The starting design is a 93-residue minibinder that sets three of its helices against the target, a 3-octaprenyl-4-hydroxybenzoate carboxy-lyase-like C-terminal domain-containing protein from a Candidatus Rokubacteria bacterium.

Target: MRGTGRDVALFKHLTRDLRLPVRDVHLLEAGGGAAFLAISLRRDHPGLPQRAMWAVWAYDPSWSKWVVVVDDDIDVRDYFQVLWAMSWHVQPARDVYINRDTAGVALDPSVSEDADSADRKTIPSSKIGVDATRKHKFPARSVPPKEDLERVDAHWGEYGLE

Starting binder: MDRRLLRVIRRLFGKPSVLRQIAIHFLLNYSGFSARQVEALARRLRRFSDAELKRRARLDYRRTKEYTEKGKGGIANYFFASFLIAVAVLQKR

The predicted pose of the binder on its target:
Amino acid sequence: MRGTGRDVALFKHLTRDLRLPVRDVHLLEAGGGAAFLAISLRRDHPGLPQRAMWAVWAYDPSWSKWVVVVDDDIDVRDYFQVLWAMSWHVQPARDVYINRDTAGVALDPSVSEDADSADRKTIPSSKIGVDATRKHKFPARSVPPKEDLERVDAHWGEYGLE
Amino acid sequence: MDRRLLRVIRRLFGKPSVLRQIAIHFLLNYSGFSARQVEALARRLRRFSDAELKRRARLDYRRTKEYTEKGKGGIANYFFASFLIAVAVLQKR
């Protein structure tokens, strides 16, 4: 099962039922379309990333072991951009939230010593939320100047990179 | 003008060159990196072998162009700064 139908249902819930300023959601294929959710939103209030995390976990407690919230200029389908935001916009002690003793994602081997055991249904799981939005003003930056890139290209043979 | 950053750039790029002119123009006006951040990255890059440094520089520049095309200035500017500093470190070896 991918996550495309779940993406649509979750997006509708967040934007229509809860009226959150969510731009996009994506359940990453690396998480089996269930375990890892990225949310792009407009951060109108400092509490919105947390509110989105709680809304997701309340909506379906069997999904989204990971919830990563990013700004509305991040493409949630580009793993590099999501990981970039996690790397550079997050202070772990400030921006990470642990939701303990939760229902788990089906077939999650991290819950049991026996990865295929039905016993995993009785062992509590937990969830992690990561607020990877910018918390202070980051200056808006244009891309590198075209003239600089053209000059780099024009002198490429001088750098010893071959 | 950030005089500390300018001194760091001049030290890293040593001799006057087109690359140094590009680094001064970009790192001072567009990158958003401080002198401390540039120094820290340079120290880290000096620990790589020549082969790894060349590979990193090529990847950094490819990423610069990719994210420039995508309009992602924060990402593109980081990789361009990393490219310039990696080449500077390599050229001093």

Binder helices 2, 4 and 5 gather around the target's stretch from S142 to L161, a loop and helix rich in nonpolar side chains. Helices 4 and 5 also reach a second patch, around the target's D78, F80, Q81 and W84. Every structure and binding change here is computed by a model, not measured. Mutations are always in the binder, and each variant is compared with the baseline, the best design so far.

## Positions 25, 61 and 68

H25 hydrogen-bonds to target D148, Y61 to target D153 and the L149 backbone, and T68 touches target V143 and L149. Do H25→Y, Y61→K and T68→F make a stronger binder, a weaker one, or no change?

A much weaker one, the model predicts. It finds no reliable pose, so the blame cannot be assigned.

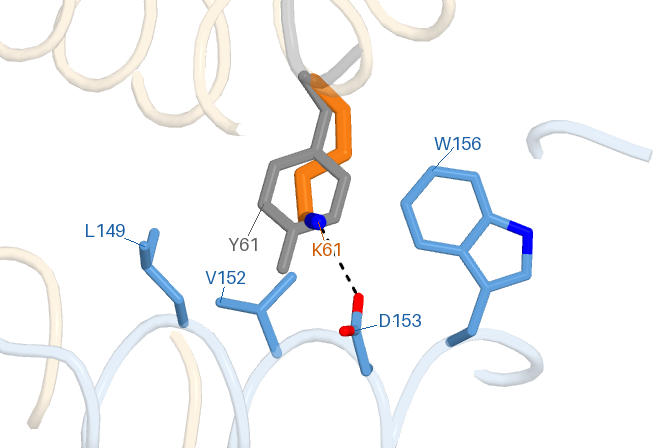
Y61→K beside target L149, V152, D153 and W156, with the old side chain gray, the new one orange and the target's residues blue. Each close-up shows one of several predicted models, with close polar atoms joined by dashes; the text follows the consensus of the predictions, so the two can differ.

## Positions 22, 54 and 80

I22 rests on target D148, R151 and V152, K54 on target L161, and the binder's F80 on target P144, D148, L149 and V152. Are I22→K, K54→N and F80→Q likely to strengthen binding?

No, predicted binding falls sharply, and the binder cannot be placed with confidence. Putting polar groups where two hydrophobic side chains sat is a plausible cause.

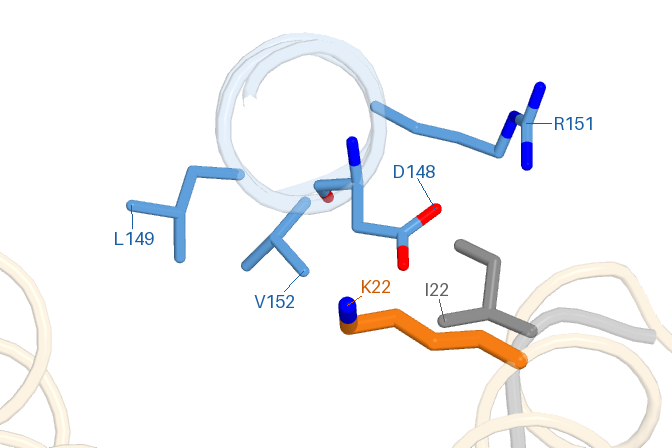
I22→K with target D148, L149, R151 and V152.

## Positions 26, 67 and 76

F26 and A76 meet target P144, while Y67 hydrogen-bonds to target D78 and lies against its F80 and Q81. Are F26→R, Y67→R and A76→D a good idea?

A bad one: predicted affinity drops steeply, again without a trustworthy pose. Charges probably suit the proline's nonpolar ring poorly.

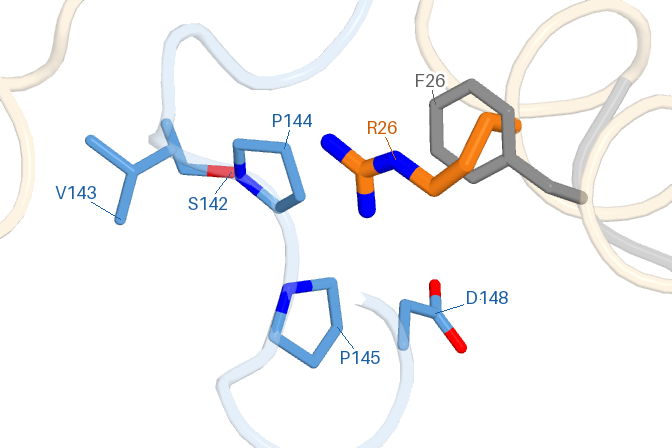
F26→R near target S142 to P145 and D148.

## Positions 79 and 83

F79 touches target F80 and W84, and F83 touches target V152, W156 and Y159. What do F79→M and F83→R do to affinity?

Computed affinity decreases. M79 keeps only target F80, and R83 only target W156. These aromatic patches seem to prefer rings, though either mutation could be responsible.

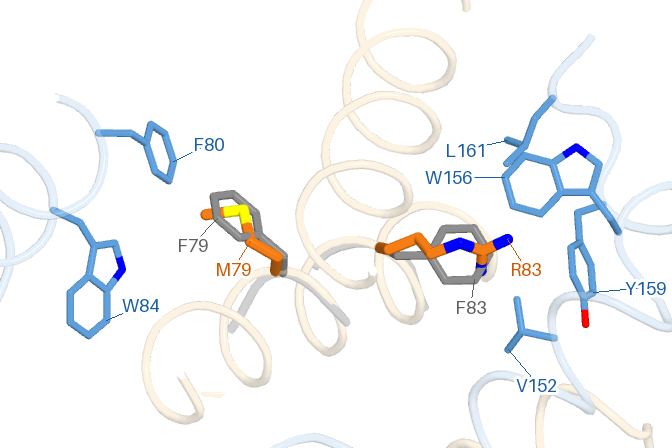
F83→R and F79→M with target F80, W84, V152, W156, Y159 and L161.

## Positions 25 and 78

H25 bonds to target D148 and touches P145, and Y78 leans on target W84 and W88. Is a variant with H25→R and Y78→F worth making for tighter binding?

Yes, it is predicted to bind better, and it becomes the baseline. R25 forms a salt bridge with target D148, F78 keeps both tryptophans, and new hydrogen bonds reach the target backbone at A140 and R141. The charge pair is the likeliest help.

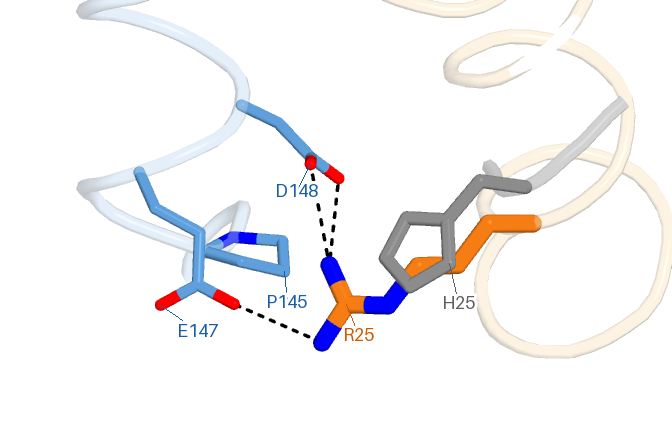
H25→R with target P145, E147 and D148.

## Positions 32, 61 and 68

G32 grazes target F138, Y61 bonds to the target helix, and T68 meets target V143, P144 and L149. With G32→V, Y61→F and T68→W, is binding stronger, weaker or unchanged?

Far weaker, by prediction. V32 and W68 touch more of the target, but F61 cannot make tyrosine's hydrogen bonds, and the new bonds to target A140 and R141 vanish. Added bulk may displace that loop.

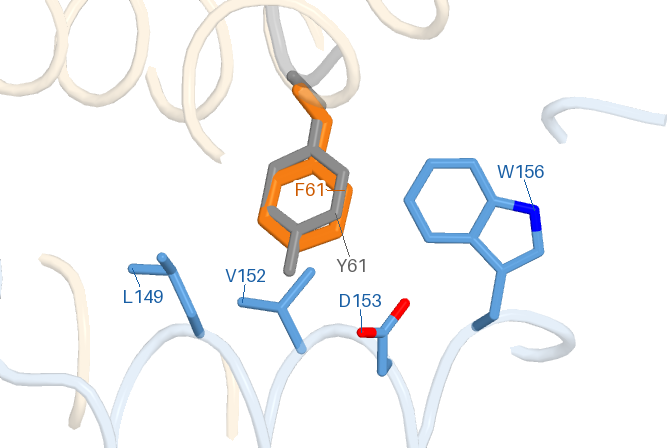
Y61→F with target L149, V152, D153 and W156.

## Positions 30 and 91

Y30 touches target P145, and Q91 bonds to the backbone of target E158. Will Y30→L and Q91→V strengthen binding?

No, the prediction is about neutral, and the baseline stays. L30 still covers the proline, and V91 trades its bond for contact with target Y159. Both positions appear tolerant.

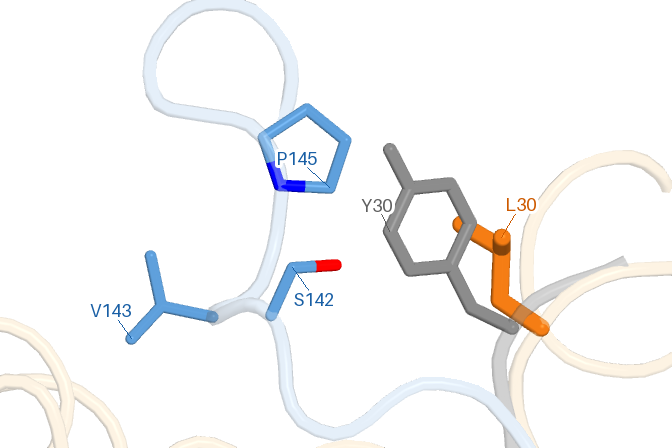
Y30→L with target S142, V143 and P145.

## Positions 78 and 80

The binder's F78 meets target W84 and W88, and its F80 meets target L149 and V152. Good idea or bad: F78→L with F80→W?

Bad, as modelled binding drops. Both keep their partners and W80 adds target P144, but binder Y30, R63 and N77 lose contacts. The larger ring may nudge its neighbors away.

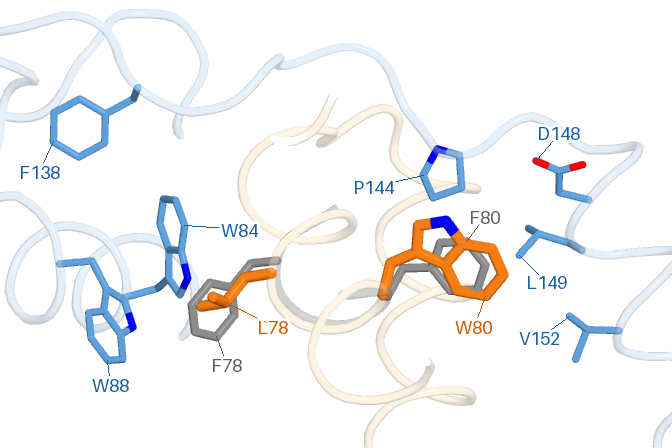
F80→W and F78→L with target W84, W88, F138, P144, D148, L149 and V152.

## Positions 19, 33 and 61

L19 touches target Y159, F33 has no steady partner, and Y61 bonds to target L149 and D153. How does affinity respond to L19→V, F33→L and Y61→F?

There is no discernible predicted effect, so none is kept. V19 retains target Y159, L33 finds target F138, and F61 preserves the ring's contacts. The hydroxyl looks dispensable, which shifts suspicion for the earlier loss toward G32→V or T68→W.

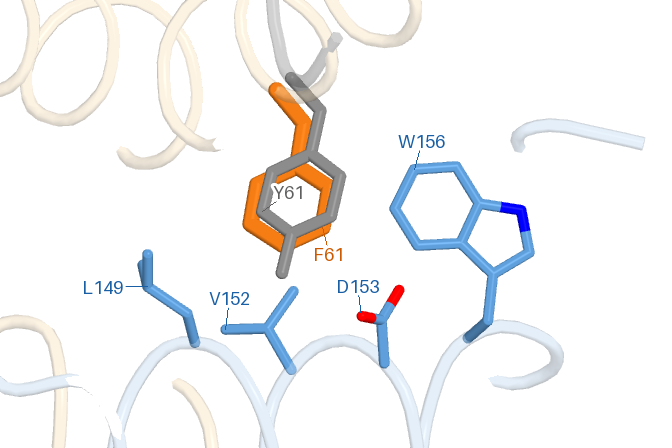
Y61→F against target L149, V152, D153 and W156.

## Positions 18 and 75

V18 sits against target R151 and H155, and I75 against target Q81 and W84. Are V18→I and I75→E worth synthesizing?

No, the variant is expected to bind far worse. I18 keeps its partners, but E75 loses target Q81, and binder Y67 loses its bond to target D78. A carboxylate probably fits badly beside the tryptophan.

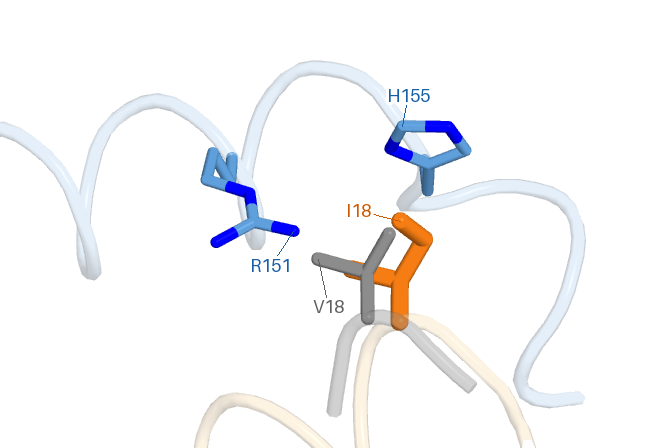
V18→I with target R151 and H155.

## Positions 21 and 74

Q21 hydrogen-bonds to target R151, and G74 makes a backbone bond with target A140. Where do Q21→E and G74→D fall: stronger, weaker or no change?

Stronger in the model, and both join the baseline. E21 forms a salt bridge with target R151, while D74 bonds to target W84 and touches R141. Binder K72 also gains a salt bridge to target D73. Better charge matching plausibly outweighs the lost bonds to the target backbone.

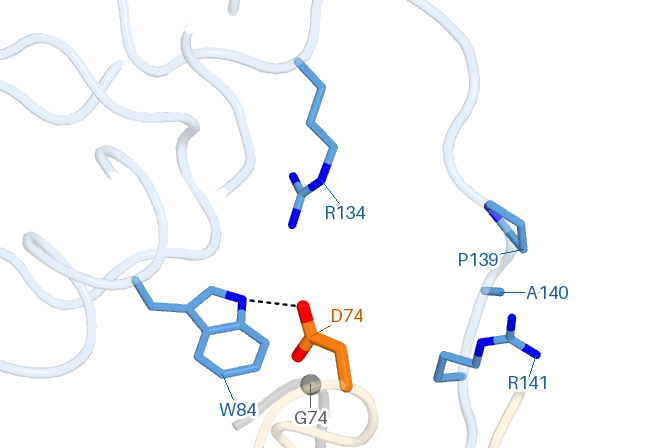
G74→D with target W84, R134, P139, A140 and R141.

## Positions 60, 68 and 87

D60 makes no lasting contact, T68 touches target V143 and L149, and V87 touches target Y159 and L161. Are D60→Y, T68→S and V87→I likely to tighten binding?

Yes, predicted binding improves, and all three carry forward. Y60 still has no steady partner, S68 keeps only target V143, and I87 keeps both neighbors. The contacts do not explain the gain.

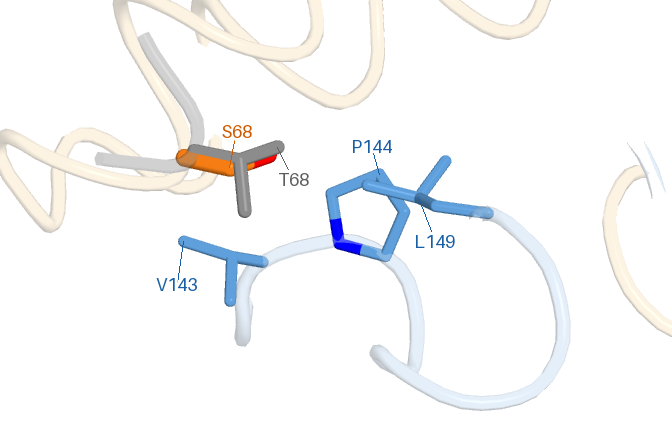
T68→S with target V143, P144 and L149.

## Positions 61 and 75

Y61 bonds to target L149 and D153 and covers V152 and W156, while I75 meets target F80, Q81 and W84. Are Y61→R and I75→L a good idea?

No, computed binding drops. R61 gains a salt bridge with target D153 but abandons L149 and V152, and L75 loses target Q81. The charge pair may not repay the lost fit.

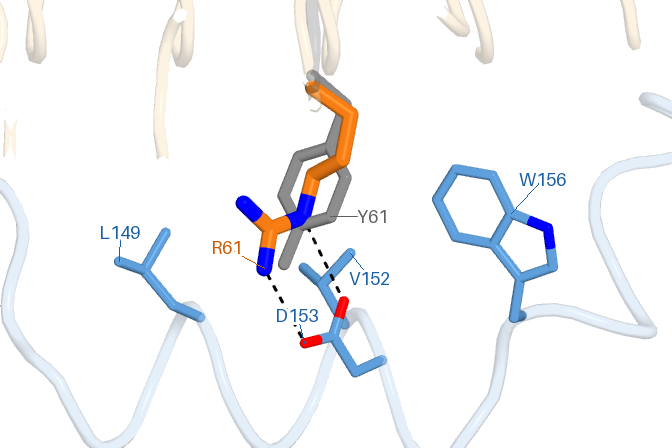
Y61→R with target L149, V152, D153 and W156.

## Positions 61 and 65

Y61 hydrogen-bonds to target D153, and K65 forms a salt bridge with it. What happens to affinity with Y61→F and K65→D?

Predicted affinity is about the same, and the baseline stands. F61 lies on target L149, V152 and W156, and D65 only brushes L149. Both links to target D153 are gone, suggesting that the ring matters more.

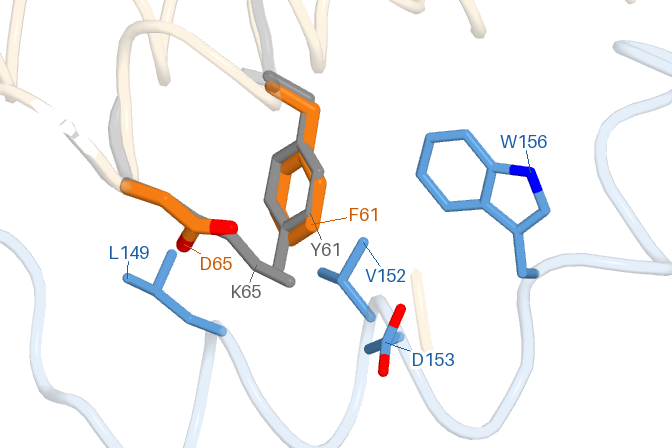
Y61→F and K65→D with target L149, V152, D153 and W156.

## Positions 25, 72 and 75

R25 pairs with target D148, K72 pairs with target D73, and I75 meets target F80, Q81 and W84. Is it worth making R25→K, K72→L and I75→T?

No, binding is predicted to be much worse. K25 keeps its salt bridge, but L72 and T75 contact only target W84, and binder Y67 lets go of target D78. A loosened grip on this patch is the likely cause.

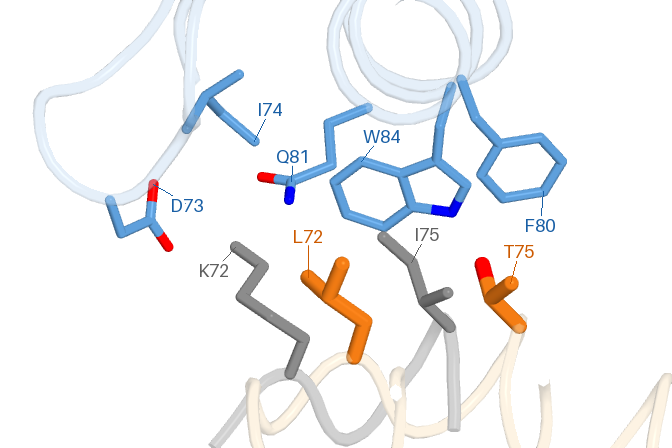
K72→L and I75→T with target D73, I74, F80, Q81 and W84.

## Positions 18 and 76

V18 touches target R151 and H155, and A76 touches target P144. Do V18→L and A76→I give stronger, weaker or unchanged binding?

Much weaker predicted binding. L18 keeps its partners and I76 adds target V143, but binder N77 loses its bond to the target's S142 backbone. One or both sites may lack room.

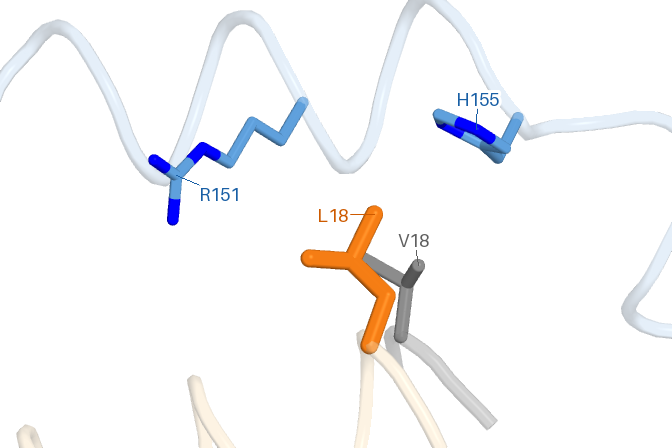
V18→L with target R151 and H155.

## Positions 70 and 80

K70 forms a salt bridge with target D78, and the binder's F80 lies against target P144, L149 and V152. Should K70→R and F80→R strengthen binding?

No, the model weakens it greatly. R70 bridges both D75 and D78 of the target, but R80 retains only target L149. Placing a charge in that hydrophobic site probably costs more than the extra bridge earns.

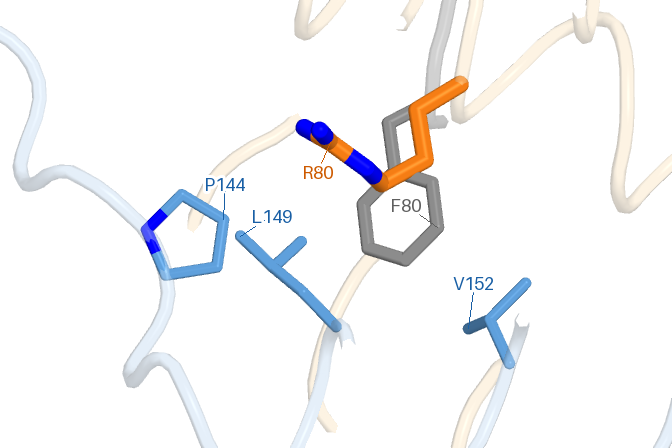
F80→R with target P144, L149 and V152.

## What the target wants

The best design carries Q21→E, H25→R, D60→Y, T68→S, G74→D, Y78→F and V87→I. It is predicted to bind far better than the start, with a confidently modelled interface.

Best binder: MDRRLLRVIRRLFGKPSVLREIAIRFLLNYSGFSARQVEALARRLRRFSDAELKRRARLYYRRTKEYSEKGKGDIANFFFASFLIAIAVLQKR

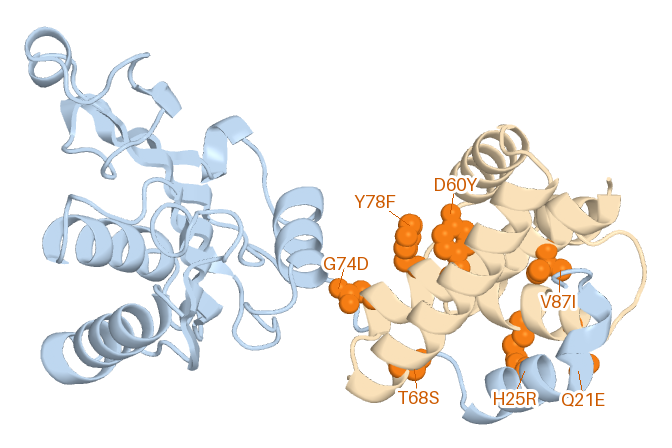
The final complex, with the target pale blue, the binder pale orange and side chains that differ from the start as orange spheres.

Since mutations always came in groups, each position's preference is an inference. The predictions favor a hydrophobic core: binder F80 on target P144, L149 and V152, binder F83 on target V152, W156 and Y159, and tyrosine or phenylalanine at binder position 61. At the second patch they favor binder Y67, I75 and F79 against the target's F80, with I75 also meeting its Q81 and W84.

Around that core, they favor matched charges, with binder E21 facing target R151, R25 facing target D148 and K72 facing target D73, along with binder D74 beside target W84 and R141. Binder positions 30 and 91 look forgiving, as do the bonds to target D153.

The predictions argue against charged or polar replacements in the core, and against extra bulk at binder positions 18, 68, 76 and 80, even when it adds contacts.